Shaping a nanobody against a Streptomyces DUF4873 protein

Our target was a DUF4873 domain-containing protein from Streptomyces, possibly just one domain of it: MAKDYESEAHVVIDGEEFPVYARFTIYLGDGIKEWHGTLAADEPGLGFRLVSADHAQLRMPDGKEGAVLATRADSGGLISFTGTGPAPV

Our starting binder was this nanobody: EVQLQESGGGLVQAGGSLRLSCAASGRTPLIFATGWFRQAPGKEREFVAEIRWLSGITYYADSVKGRFTISRDNAKNTVYLQMNSLKPEDTAVYYCAAILFGDTDYDYWGQGTQVTVSS

Co-folded model of the target and the binder:
């Protein structure tokens, strides 16, 4: 079972916030959630910072956060990521 | 397949003001940046201003800094160029253009709107 989410959001790195647009999918099995997706970001250098970061959070508009690991930063401001903890929903 | 529509051009006296609008329509993909360019007769097209859609970061050509302001209204998918203290050398066709997320160049262009500044 999979559920798609799409929202304005922020990425938090070392206490700094950056606006992003997040698209991600949550896969729910028998009580286990996996989630991954993409972030659209236009902040200069953010993709590199995220791929290099040890810790980053995706903060949703309601304030919920989920830990993320960026796996690739593509040209044109798209960043692929995997969730490393509970999804922020 | 984004379509861009400029409006707000016209004739204005030197020292006057004008606001251009650039509305995006069609399938509404995520826009990385919207920019304004201008081209006077016999001259190459030149960059005027750009706004990053998510962050709101702006960039301006030196010739317009302090006089022009670019802004956005995300709810309307519209970008504005407020042009104050206009000079005859600002006379040109003004084009809006967009870079979509995933792209690296301005690949989408409007038809242009004429701005004429009389002395």
């Amino acid at each position: 079972m999979a559920k798609d989410y799409e929202s304005e959001a922020h990425v938090v790195i070392d206490g700094e916030e950056f606006p992003v647009y997040a698209r991600f999918t949550i896969y729910l099995g028998d009580g286990i959630k996996e989630w991954h997706g993409t972030l659209a970001a236009d902040e200069p250098g953010l993709g590199f910072r995220l791929v290099s970061a040890d810790h980053a959070q995706l903060r949703m508009p309601d304030g919920k956060e989920g830990a993320v690991l960026a796996t690739r930063a593509d040209s044109g401001g798209l960043i692929s990521f995997t969730g490393t903890g509970p999804a922020p929903v | 397949e984004v379509q861009l529509q400029e409006s707000g051009g016209g004739l204005v006296q030197a020292g006057g003001s004008l606001r251009l609008s650039c509305a995006a329509s069609g399938r509404t993909p995520l826009i990385f940046a919207t920019g304004w360019f201008r081209q006077a007769p016999g001259k190459e097209r030149e960059f005027v201003a750009e706004i990053r859609w998510l962050s709101g970061i702006t960039y301006y050509a030196d010739s317009v800094k302090g006089r022009f302001t670019i802004s956005r209204d995300n709810a309307k998918n519209t970008v504005y160029l407020q042009m104050n203290s206009l000079k005859p050398e600002d006379t040109a066709v003004y084009y809006c253009a967009a870079i979509l997320f995933g792209d690296t160049d301005y690949d989408y262009w409007g038809q242009g709107t004429q701005v004429t500044v009389s002395s």

The site comprised target strands bearing Y21, A40 and L78, and loops at D42 to P44 and S75 to G76. The binder's CDR1 loop reached Y21 and R23, CDR2 gathered around D42, and CDR3 extended to G76. Numbering is sequential along each chain and follows no antibody scheme. Nothing was measured: every structure and outcome here was computed.

The first variant combined R52->Y and S55->T. Binder residues R52 and S55 both hydrogen-bonded to target D42. The pair left the nanobody a far weaker predicted binder. No reliable pose emerged, perhaps because bonding around D42 was disturbed.

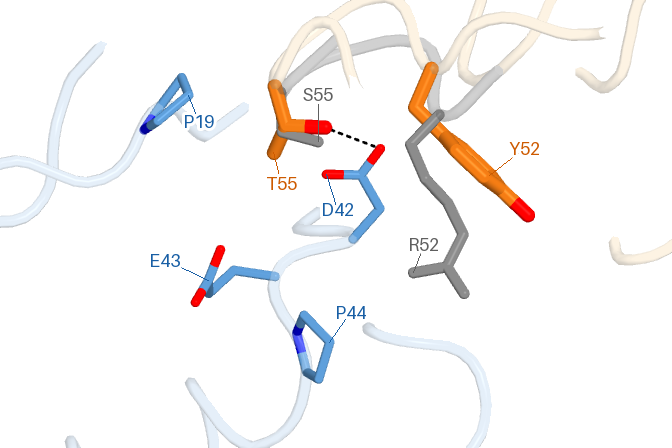
R52->Y and S55->T near target P19 and D42 to P44, with old side chains gray, new ones orange and target residues blue. Each close-up shows one of several predicted models, with close polar atoms joined by dashes; the description keeps to bonds found in a majority of the models.

Back on the starting sequence came W53->R and L100->M. The backbone of W53 hydrogen-bonded to target D42, while L100 had no steady contact. Introducing them raised predicted affinity, and this became the working design. R53 kept the backbone bond, and M100 found no steady partner. Elsewhere, binder P29 settled against target Y21, and binder R27 formed a salt bridge with target E6, though near the like-charged R23. The benefit may therefore have been indirect.

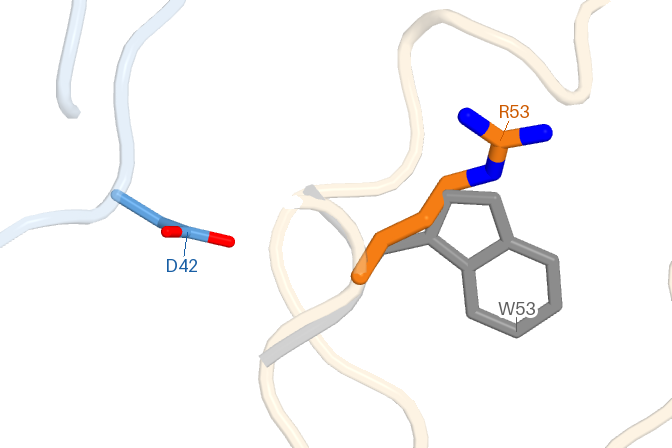
W53->R beside target D42.

Next were S55->K and F101->L. The serine bonded to target D42, and the phenylalanine covered target A40, A41, D42, G77 and L78. The modelled effect on binding was strongly negative. The binder could not be placed with confidence; lysine may have crowded D42, or leucine covered too little surface.

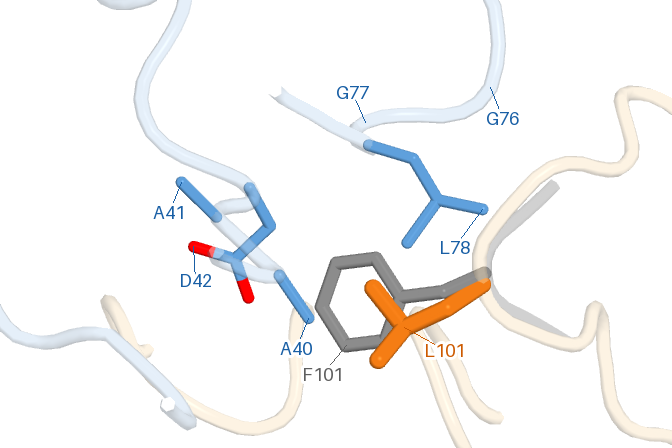
F101->L, overlaid on the earlier pose, with target A40 to D42 and G76 to L78.

S55->G and G102->P replaced that same serine and a glycine bonded backbone to backbone with target G76. This variant was predicted to bind far more loosely, with no dependable pose. Proline has no backbone amide hydrogen to donate, and glycine lacks serine's hydroxyl, so either could have cost a bond.

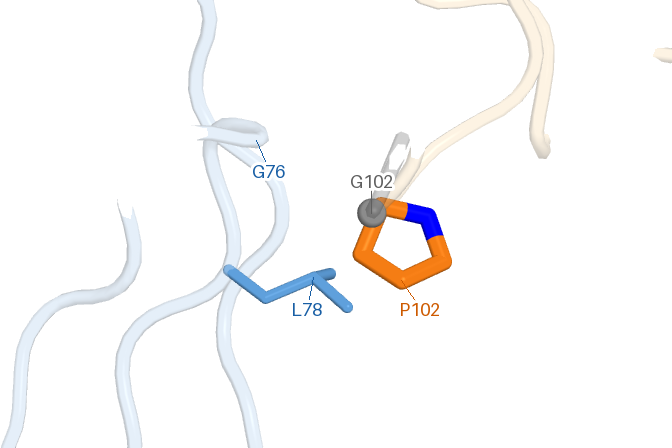
G102->P, overlaid on the earlier pose, with target G76 and L78.

Then came F32->R and S55->T, both at residues touching target D42. With these, the binder was expected to bind better, and both were carried forward. T55 preserved serine's hydrogen bonds while packing against target P19, D42 and E43, and R32 rested on target G76. Binder L54 and T104 gained packing on target D42 and S75, respectively. Threonine's extra methyl plausibly helped, though arginine's share could not be separated.

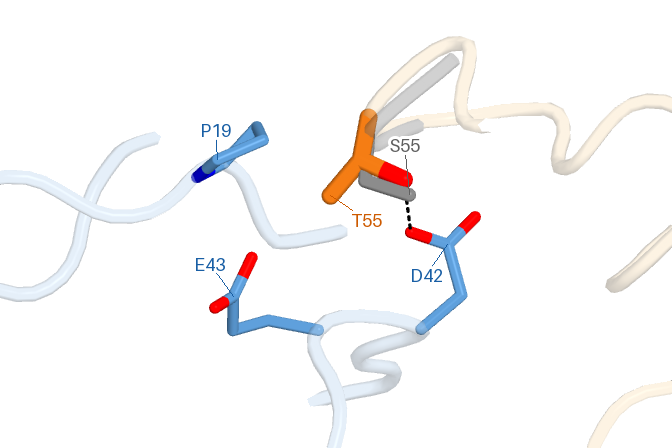
S55->T among target P19, D42 and E43.

R32->H and T55->F revisited those positions, which now touched target G76 and the D42 region. They left a much weaker binder in the prediction, without a settled pose. A phenyl ring at 55 adds bulk and removes the hydroxyl, which may explain it.

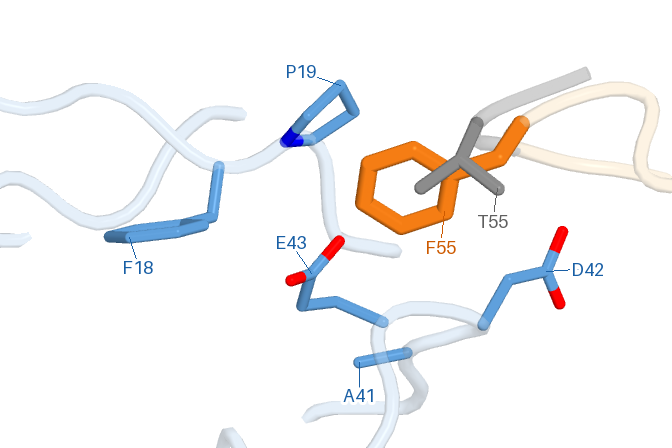
T55->F with target F18, P19 and A41 to E43.

T55->N and F101->V changed the threonine bonded to target D42 and the ring spanning target A40 and L78. Introducing them sharply lowered computed affinity. No clear binding position remained. Valine was probably too short for that patch, and asparagine may have mimicked the hydroxyl poorly.

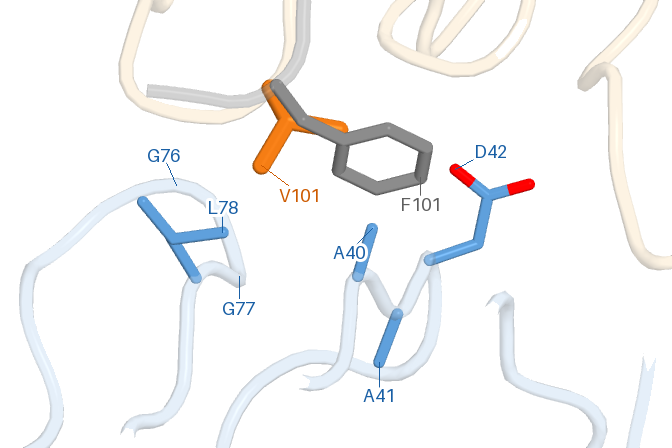
F101->V facing target A40 to D42 and G76 to L78.

The next variant carried R32->I and L54->Y. R32 lay against target G76; L54 touched target P19 and V20 and bonded through its backbone to D42. The predicted effect was heavily negative. With no trustworthy pose, lost charge and added bulk both remained suspects.

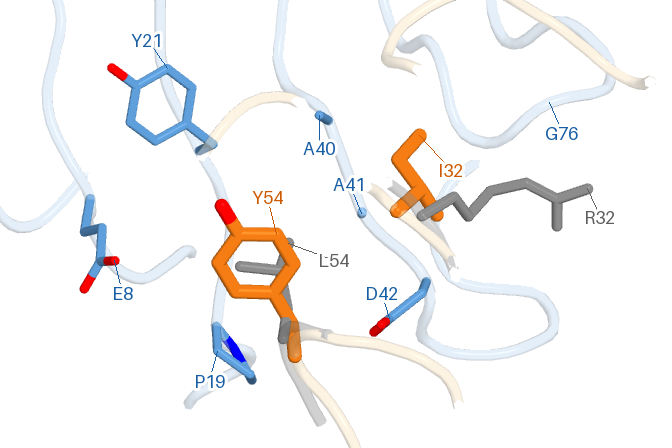
R32->I and L54->Y near target E8, P19, Y21, D42 and G76.

R32->K and M100->H altered the arginine resting on target G76 and a methionine that only grazed it. This variant was modelled as binding more loosely. K32 merely brushed target D42, S75 and G76, H100 still only grazed G76, and binder L30 lost its packing on target Y21 and R23. Keeping a positive charge at 32 apparently did not suffice here.

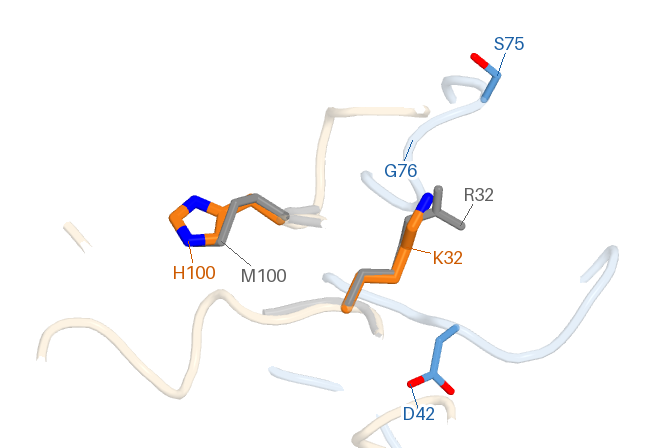
R32->K and M100->H with target D42, S75 and G76.

R52->F and L54->G replaced binder residues that each packed on and hydrogen-bonded to target D42. With both made, binding was expected to be far worse. The pose became uncertain. Glycine may have loosened the loop while giving up leucine's nonpolar contacts.

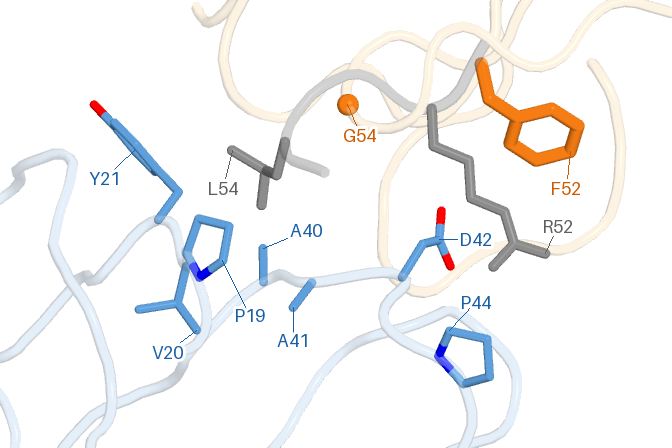
R52->F and L54->G near target P19 to Y21, D42 and P44.

L54->Y then returned with I57->L. L54 sat against target P19, V20 and D42, and I57 against target P44. The replacements left a roughly equal predicted binder and were not kept. Y54 held its backbone bond and touched target E8, P19 and Y21, and L57 stayed on P44, but binder T55 lost P19. Contacts seemed simply to have been traded, which points suspicion at R32->I in the earlier pairing.

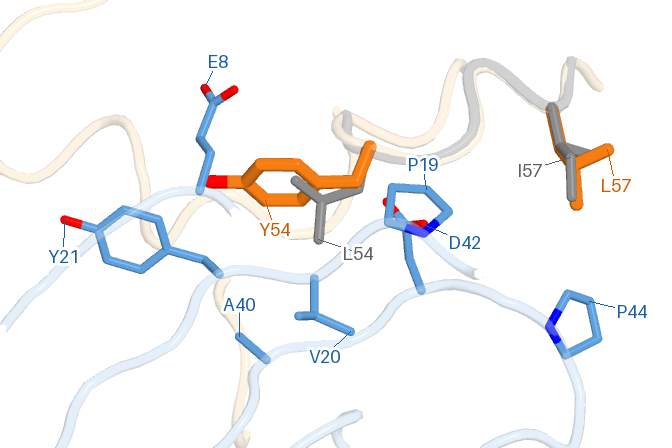
L54->Y and I57->L with target E8, P19, Y21, D42 and P44.

T55->R and D107->G changed the threonine on target P19, D42 and E43, and an aspartate with no steady contact. Introducing them greatly lowered predicted affinity. Salt bridges did appear, from R55 to target E43 and from binder R32 and R52 to target D42. However, binder positions 52, 53 and 55 lost hydrogen bonds to D42, and L54 left target P19. Charge pairing seemingly could not replace that close fit.

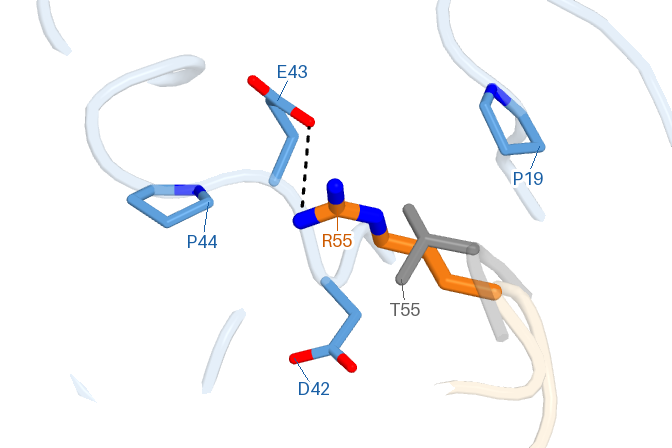
T55->R beside target P19 and D42 to P44.

Next came A33->T and R52->Y. A33 had no steady target contact, while R52 packed on target D42 and bonded to its backbone. The computed effect was positive, and both joined the working design. Y52 packed on D42 without that bond, T33 made no steady contact, and binder R32 lost its packing on target G76. These contacts do not explain the gain. Notice that Y52 with T55 had fared badly in the first variant, so the surrounding sequence apparently mattered.

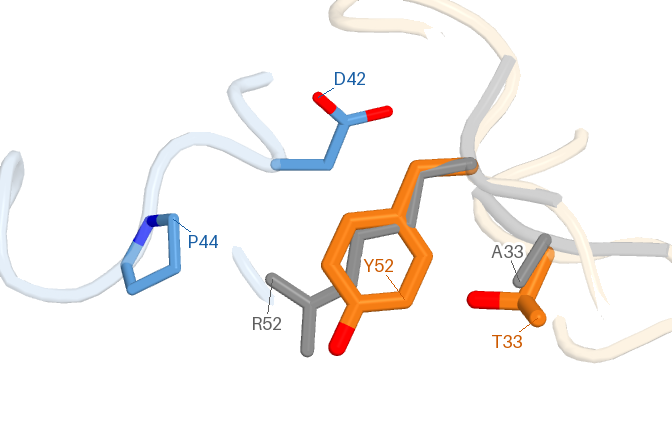
A33->T and R52->Y with target D42 and P44.

L30->Y and T55->D replaced the leucine on target Y21 and R23 and the threonine bonded to target D42. This variant was predicted to bind much more loosely. No convincing pose was found, plausibly because aspartate faced the acidic D42 and E43.

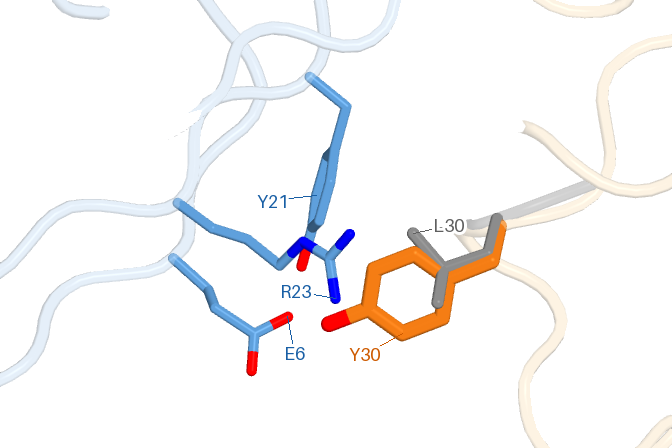
L30->Y, overlaid on the earlier pose, with target E6, Y21 and R23.

L30->R and F101->Y changed that same leucine and the ring over target A40 and L78. With these, the nanobody was expected to bind far worse. Its placement was unresolved; arginine may have repelled target R23, or tyrosine's hydroxyl may have suited the largely nonpolar patch poorly.

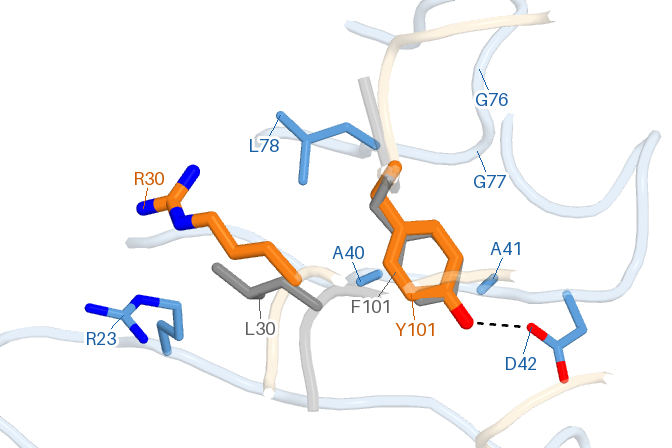
L30->R and F101->Y near target R23, A40 to D42 and G76 to L78.

L54->N and T55->K altered neighbours that both touched target P19 and D42. They left a far weaker predicted binder, lacking a reliable pose. Losing both leucine's nonpolar surface and threonine's hydroxyl was a likely cause.

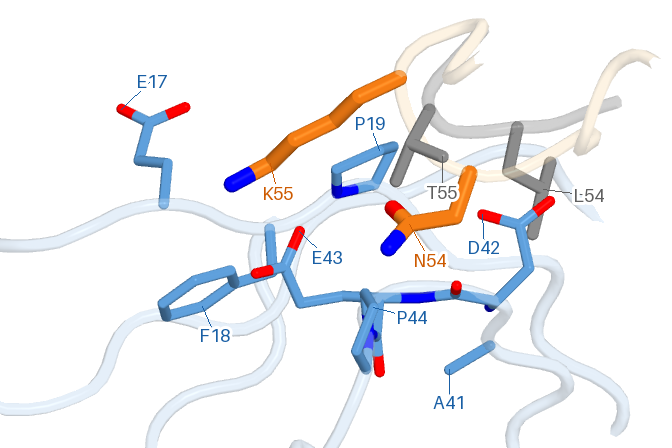
L54->N and T55->K, overlaid on the earlier pose, with target E17 to P19 and A41 to P44.

The best design overall carried F32->R, A33->T, R52->Y, W53->R, S55->T and L100->M. It had a confidently modelled interface and was predicted to bind far better than the start: EVQLQESGGGLVQAGGSLRLSCAASGRTPLIRTTGWFRQAPGKEREFVAEIYRLTGITYYADSVKGRFTISRDNAKNTVYLQMNSLKPEDTAVYYCAAIMFGDTDYDYWGQGTQVTVSS

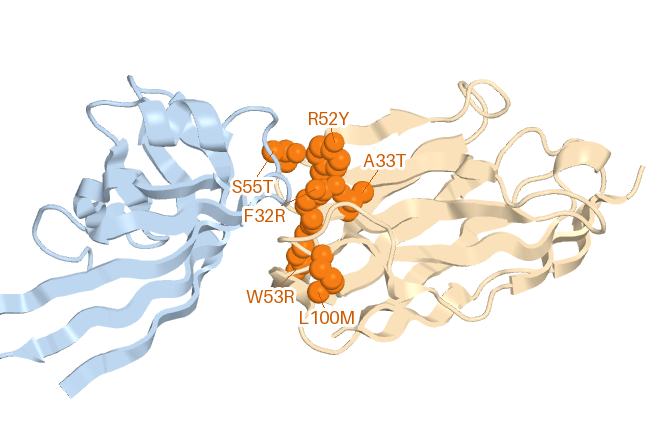
The whole final complex, with the target pale blue, the binder pale orange and side chains that differ from the start as orange spheres.

So what does this target want? The predictions favored a CDR2 fitted closely around target D42, with backbone hydrogen bonds from binder positions 53 to 55 and a small hydroxyl-bearing side chain, preferably threonine, at 55. Binder position 52 took arginine or tyrosine depending on context, 54 leucine or tyrosine, and 57 an aliphatic residue against target P44. On either side, they favored binder L30 on target Y21 and R23, F101 on the patch around target A40 and L78, and G102 bonded to target G76. Designs with arginine at binder position 32 fared best, although its role was unclear.

The predictions disfavored bulk or charge at 55, shrinking 54, replacing L30, F101 or G102, and trading the D42 hydrogen bonds for salt bridges. Because replacements always came in pairs, each preference at a single position remains an inference.